# Antibody substitutions at a helix-and-loop surface of nitrogen regulatory protein P-II

The binder covers a patch of bacterial nitrogen regulatory protein P-II formed mainly by two helices and their adjoining loops, where charged side chains lie among valines, prolines and small polar residues.

Target sequence: MKKLEIIIQPEKLEALKTILDASNVSGIMISNIMGYGNQKGHKQFYRGAEYSVNLLPKIKVETVVEPEVAEPLIRKIVEEIKTGAYGDGKIFVYEVQDAVRIRTGERGSAAL

Starting antibody Fv: VH: QVELVQSGAEVKKPGESLKISCKGSGYTDETFLIGWVRQAPGKGLEWMGIIRPSDSDTRYSPSFQGQVTISADKSISTAYLQWSSLKASDTAMYYCATRDKYTMALAYWGQGTLVTVSS VL: DIALTQPASVSGSPGQSITISCTGTSSDVLSKRHLSWYQQHPGKAPKLMIYDFNKRPSGVSNRFSGSKSGNTASLTISGLQAEDEADYYCSSTLMMQFIFVFGGGTKLTVL

Predicted structure:
């Protein structure tokens, strides 16, 4: 099994959800995160305090898929989400050795 | 380059057993799936089922569940389609097929194995 | 449990464009599935012509194109040639379940 950890700009979330929905993935986890990275020297103010734009809001989406699904899905995400600009995001791919459904004790692909 | 080579044509009688094979090459073990497709004479394509040879994960079309056995031998990169008791209605061309890395569509097909079941 | 409906036959003259339809049995069937098209000449194995509704594998002529509108996918062949005479099958895939379904097939005749 493969786990996809998909880091994108917040405005891309609806597009990503559409792609995942069309591929009928069984479940996703979505979280708000802060990304730190190199950006051109922008500054913003919050409550009168200046801070660097190097710390930016991002969306993290996680899902576990069959090994055969990972590459087709990654290709589709990259194709639909990319703009060519800095900050388009990243997909981290992890090997998942096992999964266990808490309710039933089912393991592996049956737990997804 | 992915290639699928199937075993030769078979002529059998009703009630006999049969095991046909599909040998693959040019693929990675983790993403390799072998599917089986039936085509009765003059008829369309029918999905039978699929196997991942690396762990023998096997999934059948509802129409073929319990009718055939799909198996594999990873050590020789070969999948099998097997009947315990053939019927005249099993007369068909049987194809094996597999995906490429970037899609679940069936990008590569074997040449087919003609199975004829008659008395 | 999905079925894919195709016309039994279509025909066209050399140089024309023709379209083969593939319609699912429920209104959102194609929104949750991937669809592909296969060409089969007599006595030969099928060949993948289109995947993911509208994408061509390497080596497939750009005369072949695919599209989707609602619950209907379409294969369009432009500049029809004699060698395009074959049977054409659509197939849908439930990607996460490894479930495949074929349409009944369409016989294309080039006049």
């Amino acid at each position: 099994m493969k786990k996809l950890e998909i880091i994108i700009q917040p405005e891309k979330l609806e597009a990503l959800k559409t792609i995942l929905d069309a591929s009928n993935v069984s479940g996703i986890m979505i979280s708000n995160i802060m990304g730190y990275g190199n950006q051109k020297g922008h500054k913003q103010f919050y409550r009168g305090a200046e801070y660097s734009v190097n710390l930016l809001p991002k969306i993290k989406v996680e899902t576990v898929v069959e090994p055969e699904v990972a590459e087709p899905l990654i290709r589709k995400i990259v194709e639909e989400i990319k703009t060519g600009a800095y900050g388009d995001g990243k997909i981290f791919v992890y090997e998942v050795q096992d999964a266990v459904r808490i309710r039933t004790g089912e393991r592996g692909s049956a737990a997804l | 380059q992915v290639e699928l080579v199937q075993s030769g044509a078979e002529v059998k009688k009703p009630g006999e057993s049969l095991k046909i094979s599909c040998k693959g090459s040019g693929y990675t073990d983790e993403t390799f799936l072998i599917g089986w497709v039936r085509q009765a004479p003059g008829k369309g394509l029918e999905w039978m089922g699929i196997i991942r040879p690396s762990d023998s994960d096997t999934r059948y079309s509802p129409s073929f569940q319990g009718q055939v056995t799909i198996s594999a031998d990873k050590s020789i990169s070969t999948a099998y389609l097997q009947w315990s008791s053939l019927k005249a209605s099993d007369t068909a061309m049987y194809y094996c097929a597999t995906r490429d890395k970037y899609t679940m569509a069936l990008a590569y097909w074997g040449q087919g194995t003609l199975v004829t079941v008659s008395s | 449990d999905i079925a894919l409906t195709q016309p039994a036959s279509v025909s066209g003259s050399p140089g024309q464009s023709i379209t083969i339809s593939c319609t699912g049995t429920s209104s959102d069937v194609l929104s949750k599935r991937h669809l592909s098209w296969y060409q089969q000449h007599p006595g030969k194995a099928p060949k993948l012509m289109i995947y993911d509704f509208n994408k061509r594998p390497s080596g497939v002529s750009n005369r072949f194109s695919g599209s989707k509108s609602g619950n209907t996918a379409s294969l369009t062949i432009s500049g029809l040639q004699a060698e395009d005479e074959a049977d054409y099958y659509c197939s849908s895939t439930l990607m996460m379940q490894f479930i495949f379904v074929f349409g009944g097939g369409t016989k294309l005749t080039v006049l």

All structures and effects described here come from comparing computed models, and none is measured. Binder residues carry H: (heavy chain) or L: (light chain), and target residues have no prefix. Numbering is sequential along each chain and follows no antibody scheme. Each step is compared with the baseline, the best design up to that point.

## H:Arg99Glu and L:Ser31Ala

H:Arg99, in CDR-H3, lies against Glu68 and hydrogen-bonds to its backbone, while L:Ser31, in CDR-L1, grazes Ala22. Predicted affinity falls, and the starting design remains the baseline. The variant cannot be placed reliably on the target, so its contacts offer no explanation.

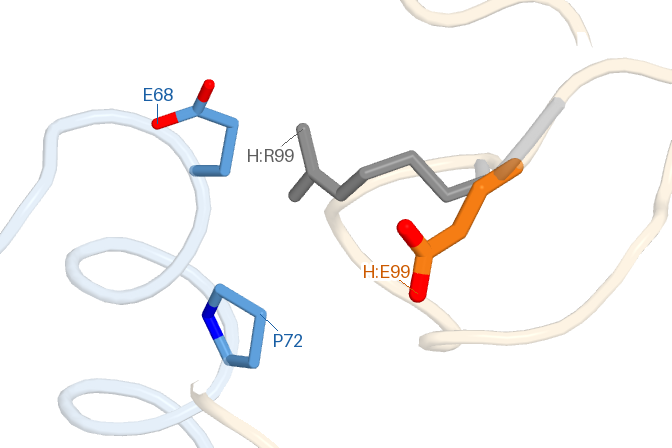
H:Arg99Glu near Glu68 and Pro72, with the old side chain gray, the new one orange and target residues blue. Here and below, any dashes link polar atoms that lie close in one sampled model; some don't hold up in repeat predictions, and the text doesn't count them.

## L:Phe98Arg

L:Phe98, in CDR-L3, rests against Glu66. With arginine here, predicted affinity rises sharply, and the variant becomes the baseline. L:Arg98 forms salt bridges with Glu66 and Glu68, although H:Arg59 loses its own bridge to Glu66. A positive charge probably suits this acidic pair much better than an aromatic ring does.

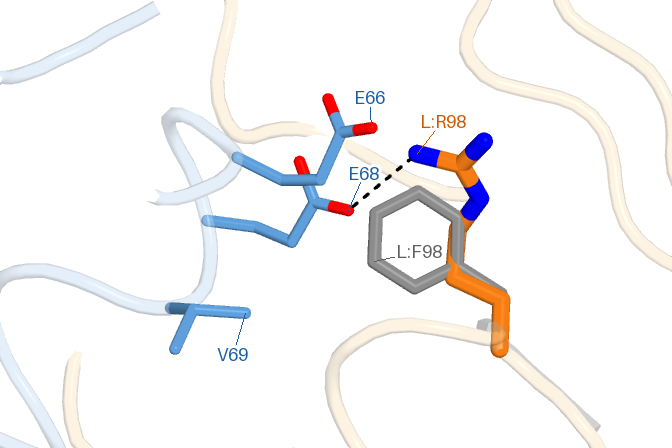
L:Phe98Arg with Glu66, Glu68 and Val69.

## H:Arg99Phe

This substitution alone replaces the arginine that contacts Glu68 and bonds to its backbone. Predicted affinity falls, so the baseline stands. Phenylalanine finds no stable contact, and H:Met104 shifts from Glu68 to Pro72. The ring cannot donate the lost hydrogen bond, which likely contributes to the decline.

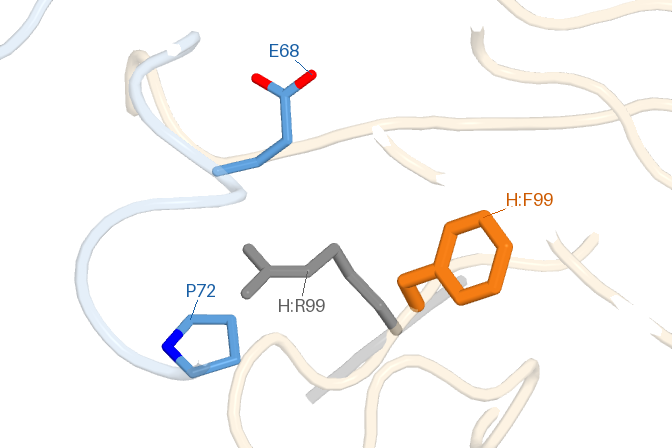
H:Arg99Phe with Glu68 and Pro72.

## L:Arg33Thr and L:Leu94Lys

L:Arg33 in CDR-L1 and L:Leu94 in CDR-L3 make only glancing contact with Ala22 and Asn24, respectively. The pair raises predicted affinity and is carried forward. L:Thr33 stays peripheral, while L:Lys94 settles against Asn24. New hydrogen bonds link L:His34 to Ser23 and the L:Met95 backbone to Asn24. A closer fit along this stretch may explain the gain, but neither substitution can be credited alone.

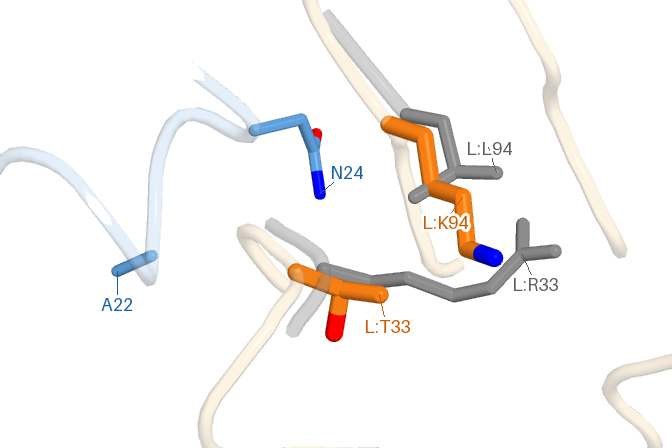
L:Arg33Thr and L:Leu94Lys beside Ala22 and Asn24.

## L:Gln97Thr

L:Gln97, in CDR-L3, leans on Asn24. Predicted affinity is essentially unchanged, and the baseline keeps glutamine. The shorter threonine makes no lasting contact, suggesting that this one contributes little.

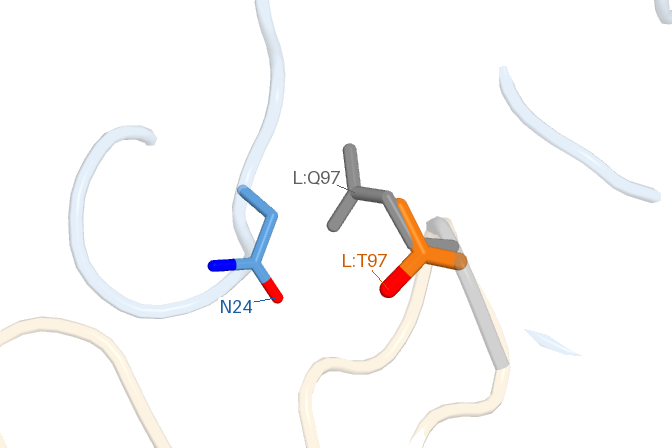
L:Gln97Thr with Asn24.

## H:Thr103Gly

H:Thr103, in CDR-H3, only brushes Pro72. Removing its side chain leaves predicted affinity about level, and the substitution is not adopted. Glycine is just as marginal a neighbour of Pro72, so the threonine side chain appears dispensable.

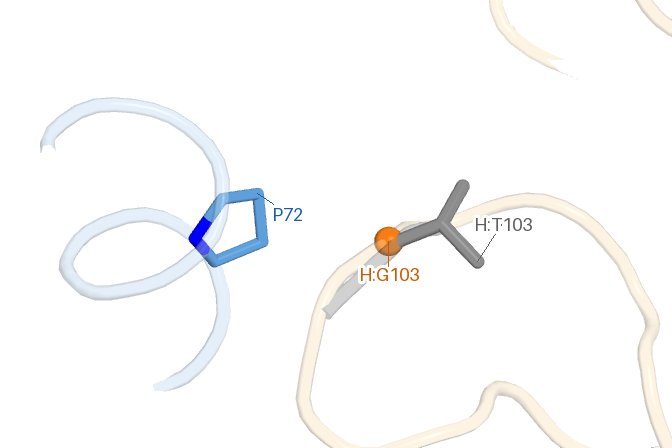
H:Thr103Gly near Pro72.

## L:Lys94Leu and L:Met96Gln

In CDR-L3, L:Lys94 touches Asn24, and L:Met96 lies across Asn24, Val65, Glu66 and Val69. Predicted affinity holds roughly steady, and the baseline is retained. Leucine still meets Asn24. Glutamine gives up Val69 but hydrogen-bonds to the Glu66 backbone. Elsewhere, L:Gln97 bonds to the Asn24 backbone and L:His34 loses its bond to Ser23, so gains and losses may cancel.

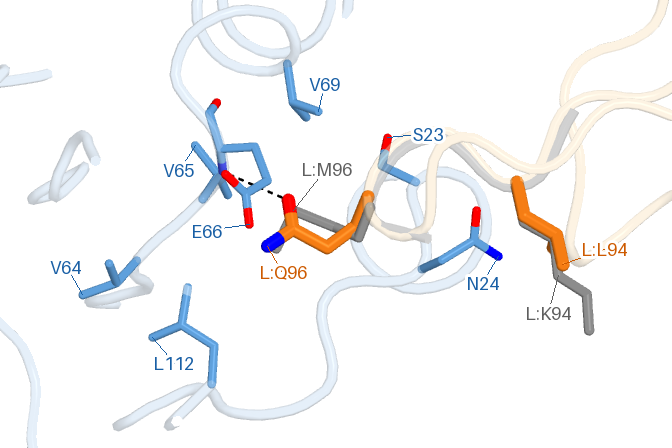
L:Lys94Leu and L:Met96Gln with Asn24, Val65, Glu66, Val69 and their neighbours.

## H:Thr31Lys

H:Thr31, in CDR-H1, sits against Pro67 and Glu68. Lysine lowers predicted affinity and is dropped. It touches the same residues, so the contacts do not explain the loss. Despite the nearby glutamate, the added positive charge yields no salt bridge.

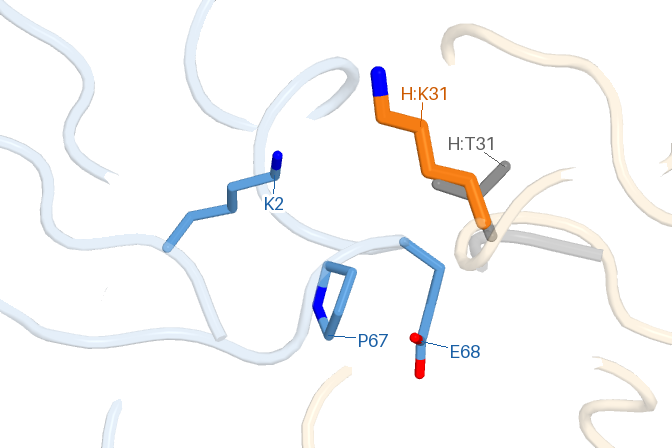
H:Thr31Lys with Lys2, Pro67 and Glu68.

## L:His34Trp, L:Lys94Leu and L:Met95Leu

L:His34, in CDR-L1, hydrogen-bonds to Ser23, and L:Lys94 contacts Asn24. L:Met95 touches Ser23, Val69 and Pro72, and its backbone bonds to Asn24. Predicted affinity rises, and all three substitutions enter the baseline.

Tryptophan keeps the Ser23 bond while adding contact with Pro72 and Lys76. The leucines preserve their positions' contacts, except that L:Leu95 no longer reaches Pro72. Separately, H:Arg52 loses a hydrogen bond to Ser109. The larger indole ring plausibly helps by covering more of the helix, though this step does not isolate it.

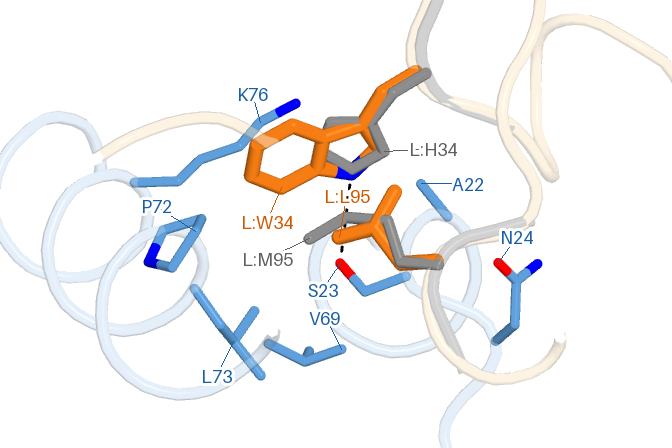
L:His34Trp and L:Met95Leu amid Ser23, Asn24, Val69, Pro72 and Lys76.

## H:Arg99Trp, H:Lys101Ser and L:Leu94Lys

H:Arg99 bonds to the Glu68 backbone, its CDR-H3 neighbour H:Lys101 skims Glu71 and Pro72, and L:Leu94 meets Asn24. Predicted affinity falls steeply, and the set is discarded. Tryptophan makes no consistent contact, H:Met104 leaves Glu68 and H:Tyr102 leaves Glu71. The H:Ser101 backbone bonds to Arg75, and L:Lys94 stays on Asn24. Losing H:Arg99 is a likely contributor, since phenylalanine there is unfavorable on its own.

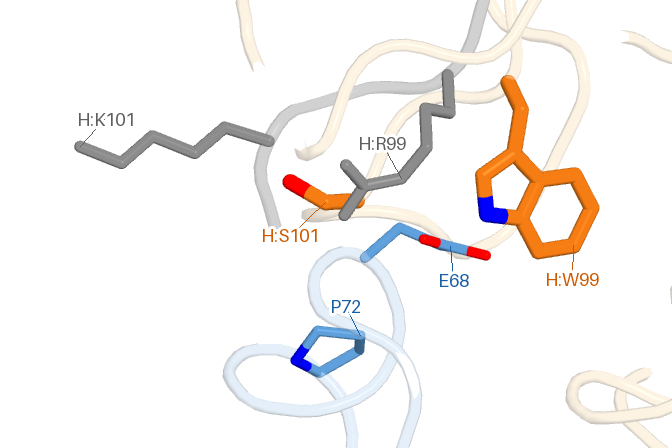
H:Arg99Trp and H:Lys101Ser with Glu68 and Pro72.

## H:Thr31Glu, H:Tyr102Gln and L:Met96Ser

H:Thr31 contacts Pro67 and Glu68, H:Tyr102 in CDR-H3 lies along Glu71 and Arg75, and L:Met96 spans Asn24, Val65, Glu66 and Val69. A large fall in predicted affinity leaves the baseline in place.

H:Glu31 puts a negative charge beside Glu68, and H:Glu30 loses its salt bridge to Lys2. H:Gln102 trades the ring's packing for a backbone hydrogen bond to Arg75. L:Ser96 bonds to the backbones of Ser23 and Asn24 but reaches neither valine. Repulsion and lost packing may both outweigh the new polar contacts.

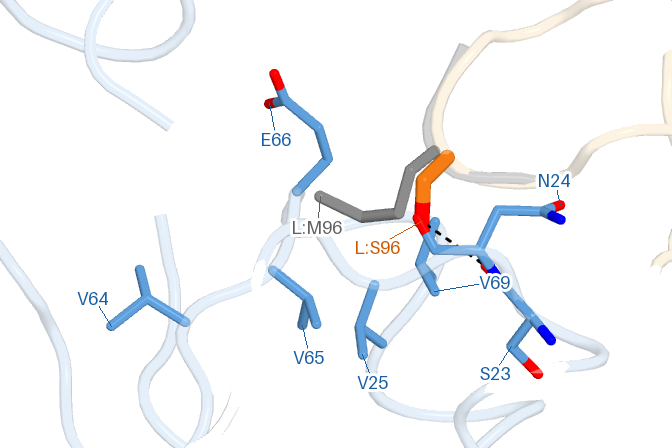
L:Met96Ser with Ser23, Asn24, Val65, Val69 and surrounding residues.

## L:Trp34Val and L:Leu94Gln

L:Trp34 bonds to Ser23 and covers Pro72 and Lys76, while L:Leu94 rests on Asn24. Predicted affinity falls, and neither substitution is kept. Valine only grazes Lys76, glutamine hardly reaches Asn24, and the L:Leu95 backbone loses its bond to Asn24. The result is consistent with a benefit from a large hydrogen-bonding ring at L:34, though the two effects are not separated.

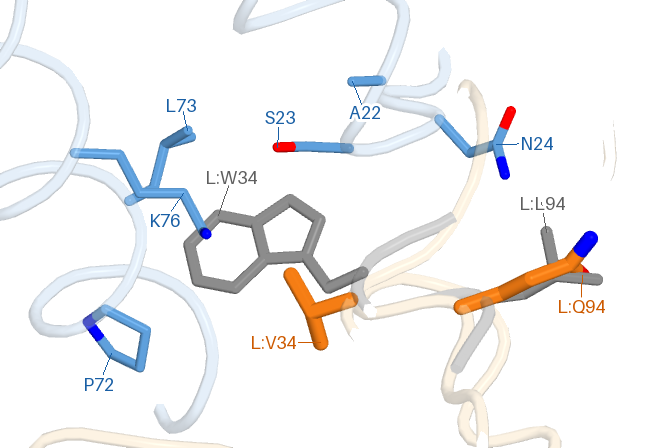
L:Trp34Val and L:Leu94Gln with Ser23, Asn24, Pro72 and Lys76.

## H:Glu30Met and L:Met96His

H:Glu30, in CDR-H1, pairs with Lys2 and touches Pro67, close to the like-charged Glu95. L:Met96 occupies its site between Asn24, Val65, Glu66 and Val69. Together the substitutions lower predicted affinity, and the baseline stays. H:Met30 keeps only the Pro67 contact. Histidine gains Val25 but loses Glu66 and Val69, and the L:Leu95 backbone bond to Asn24 disappears. The missing salt bridge, the altered CDR-L3 fit or both could be responsible.

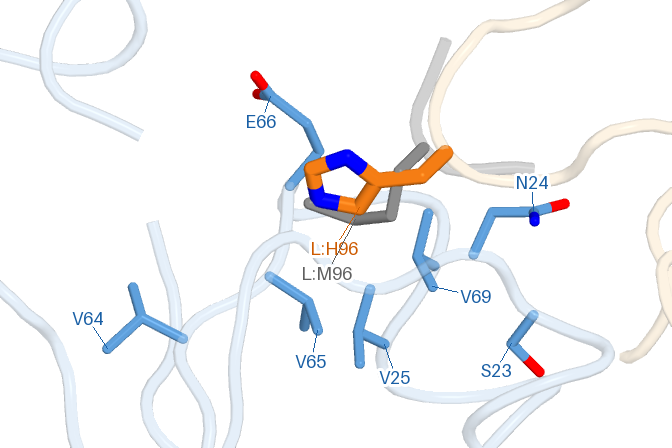
L:Met96His among Asn24, Val25, Val65, Glu66 and Val69.

## H:Glu30Phe and L:Ser31Phe

H:Glu30 engages Lys2 and Pro67, whereas L:Ser31 sits at the fringe by Asp21 and Ala22. Predicted affinity falls with the two phenylalanines, which are set aside. H:Phe30 has no persistent partner, and L:Phe31 remains at the fringe. The likeliest cost is the loss of the glutamate's contacts, although L:Asp52 also comes close to the like-charged Glu80.

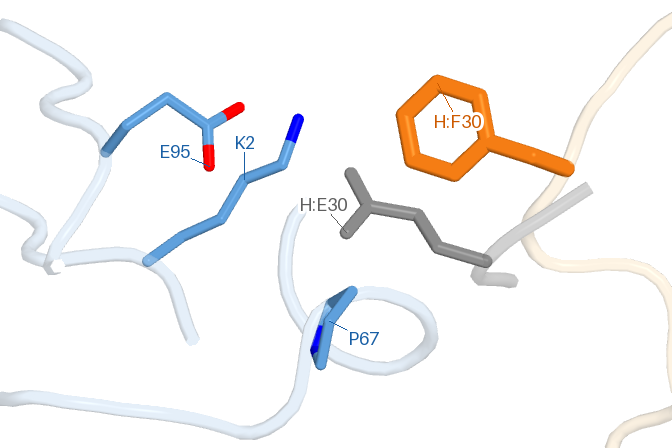
H:Glu30Phe with Lys2, Pro67 and Glu95.

## H:Thr31Asn and L:Leu95Tyr

H:Thr31 lies against Pro67 and Glu68. L:Leu95 contacts Ser23 and Val69 and bonds through its backbone to Asn24. The variant has lower predicted affinity and is not carried forward. Both new residues keep these contacts, and tyrosine adds packing and a hydrogen bond with Lys76. However, H:Glu30 loses Lys2 and Pro67, as it does in the variant containing H:Thr31Glu, so a disturbed CDR-H1 may outweigh the additions.

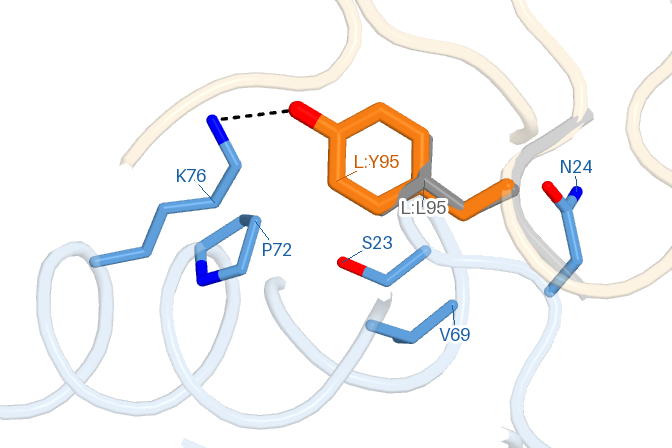
L:Leu95Tyr with Ser23, Asn24, Val69, Pro72 and Lys76.

## H:Arg59His and L:Met96Ile

H:Arg59, in CDR-H2, now makes only faint contact with Glu66, while L:Met96 touches Asn24, Val65, Glu66 and Val69. Predicted affinity falls sharply, and the baseline is unchanged. Histidine holds no contact, isoleucine meets only Val25 and Val69, and the L:Lys32 backbone loses a bond to Asn24. A side chain branched near the backbone may fit poorly where flexible methionine lies, but H:Arg59His could share the cost.

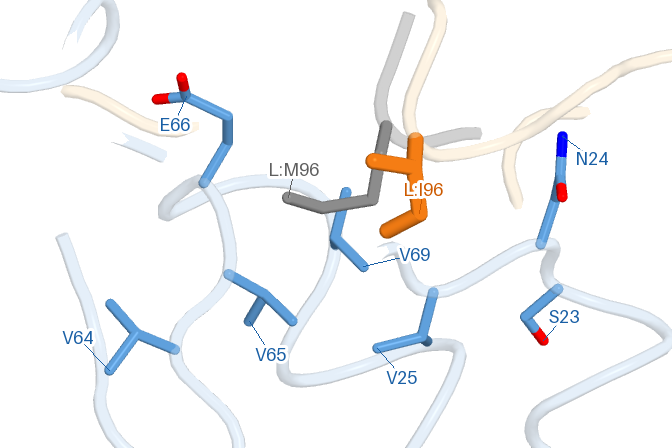
L:Met96Ile with Asn24, Val25, Val65, Glu66 and Val69.

## The design with L:Arg33Thr, L:His34Trp, L:Met95Leu and L:Phe98Arg

The best design overall carries these four light-chain substitutions, with leucine restored at L:94 and the heavy chain unchanged. Its predicted affinity is far above that of the starting design, and its interface is modelled with confidence.

Final sequence: VH: QVELVQSGAEVKKPGESLKISCKGSGYTDETFLIGWVRQAPGKGLEWMGIIRPSDSDTRYSPSFQGQVTISADKSISTAYLQWSSLKASDTAMYYCATRDKYTMALAYWGQGTLVTVSS VL: DIALTQPASVSGSPGQSITISCTGTSSDVLSKTWLSWYQQHPGKAPKLMIYDFNKRPSGVSNRFSGSKSGNTASLTISGLQAEDEADYYCSSTLLMQRIFVFGGGTKLTVL

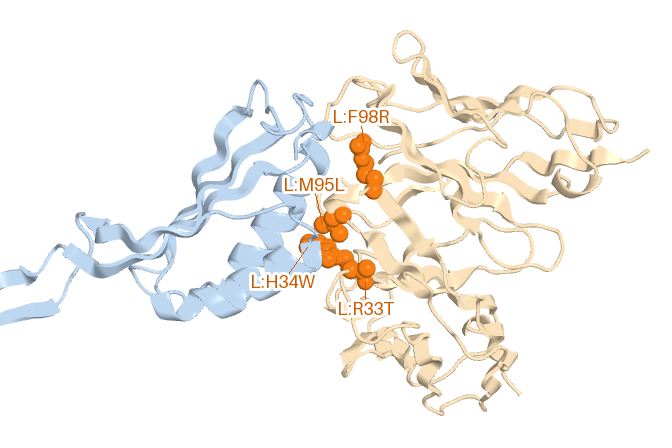
The whole final complex, with the target pale blue, the binder pale orange and side chains that differ from the start as orange spheres.

## What the predictions favor on this surface

The clearest preference is for arginine facing the acidic Glu66 and Glu68. Single substitutions support both L:Arg98, which retains a salt bridge to Glu68, and H:Arg99, which bonds to that residue's backbone. H:Arg52 bridges both glutamates but is not varied.

Combined substitutions give less direct support for tryptophan at L:34 over Ser23, Pro72 and Lys76, an aliphatic residue at L:95 against Val69, tyrosine at H:102 along Glu71 and Arg75, and glutamate at H:30 opposite Lys2. L:96 appears to suit a long, flexible side chain, either methionine or possibly glutamine. L:Gln97 and H:Thr103 each tolerate the smaller residue tried.

The predictions argue against aromatic or acidic residues at H:99 and against replacing H:Thr31. More tentatively, they disfavor valine at L:34, nonpolar residues at H:30, and serine, histidine or isoleucine at L:96. New hydrogen bonds do not reliably raise predicted affinity when existing packing or salt bridges are lost in the same variant.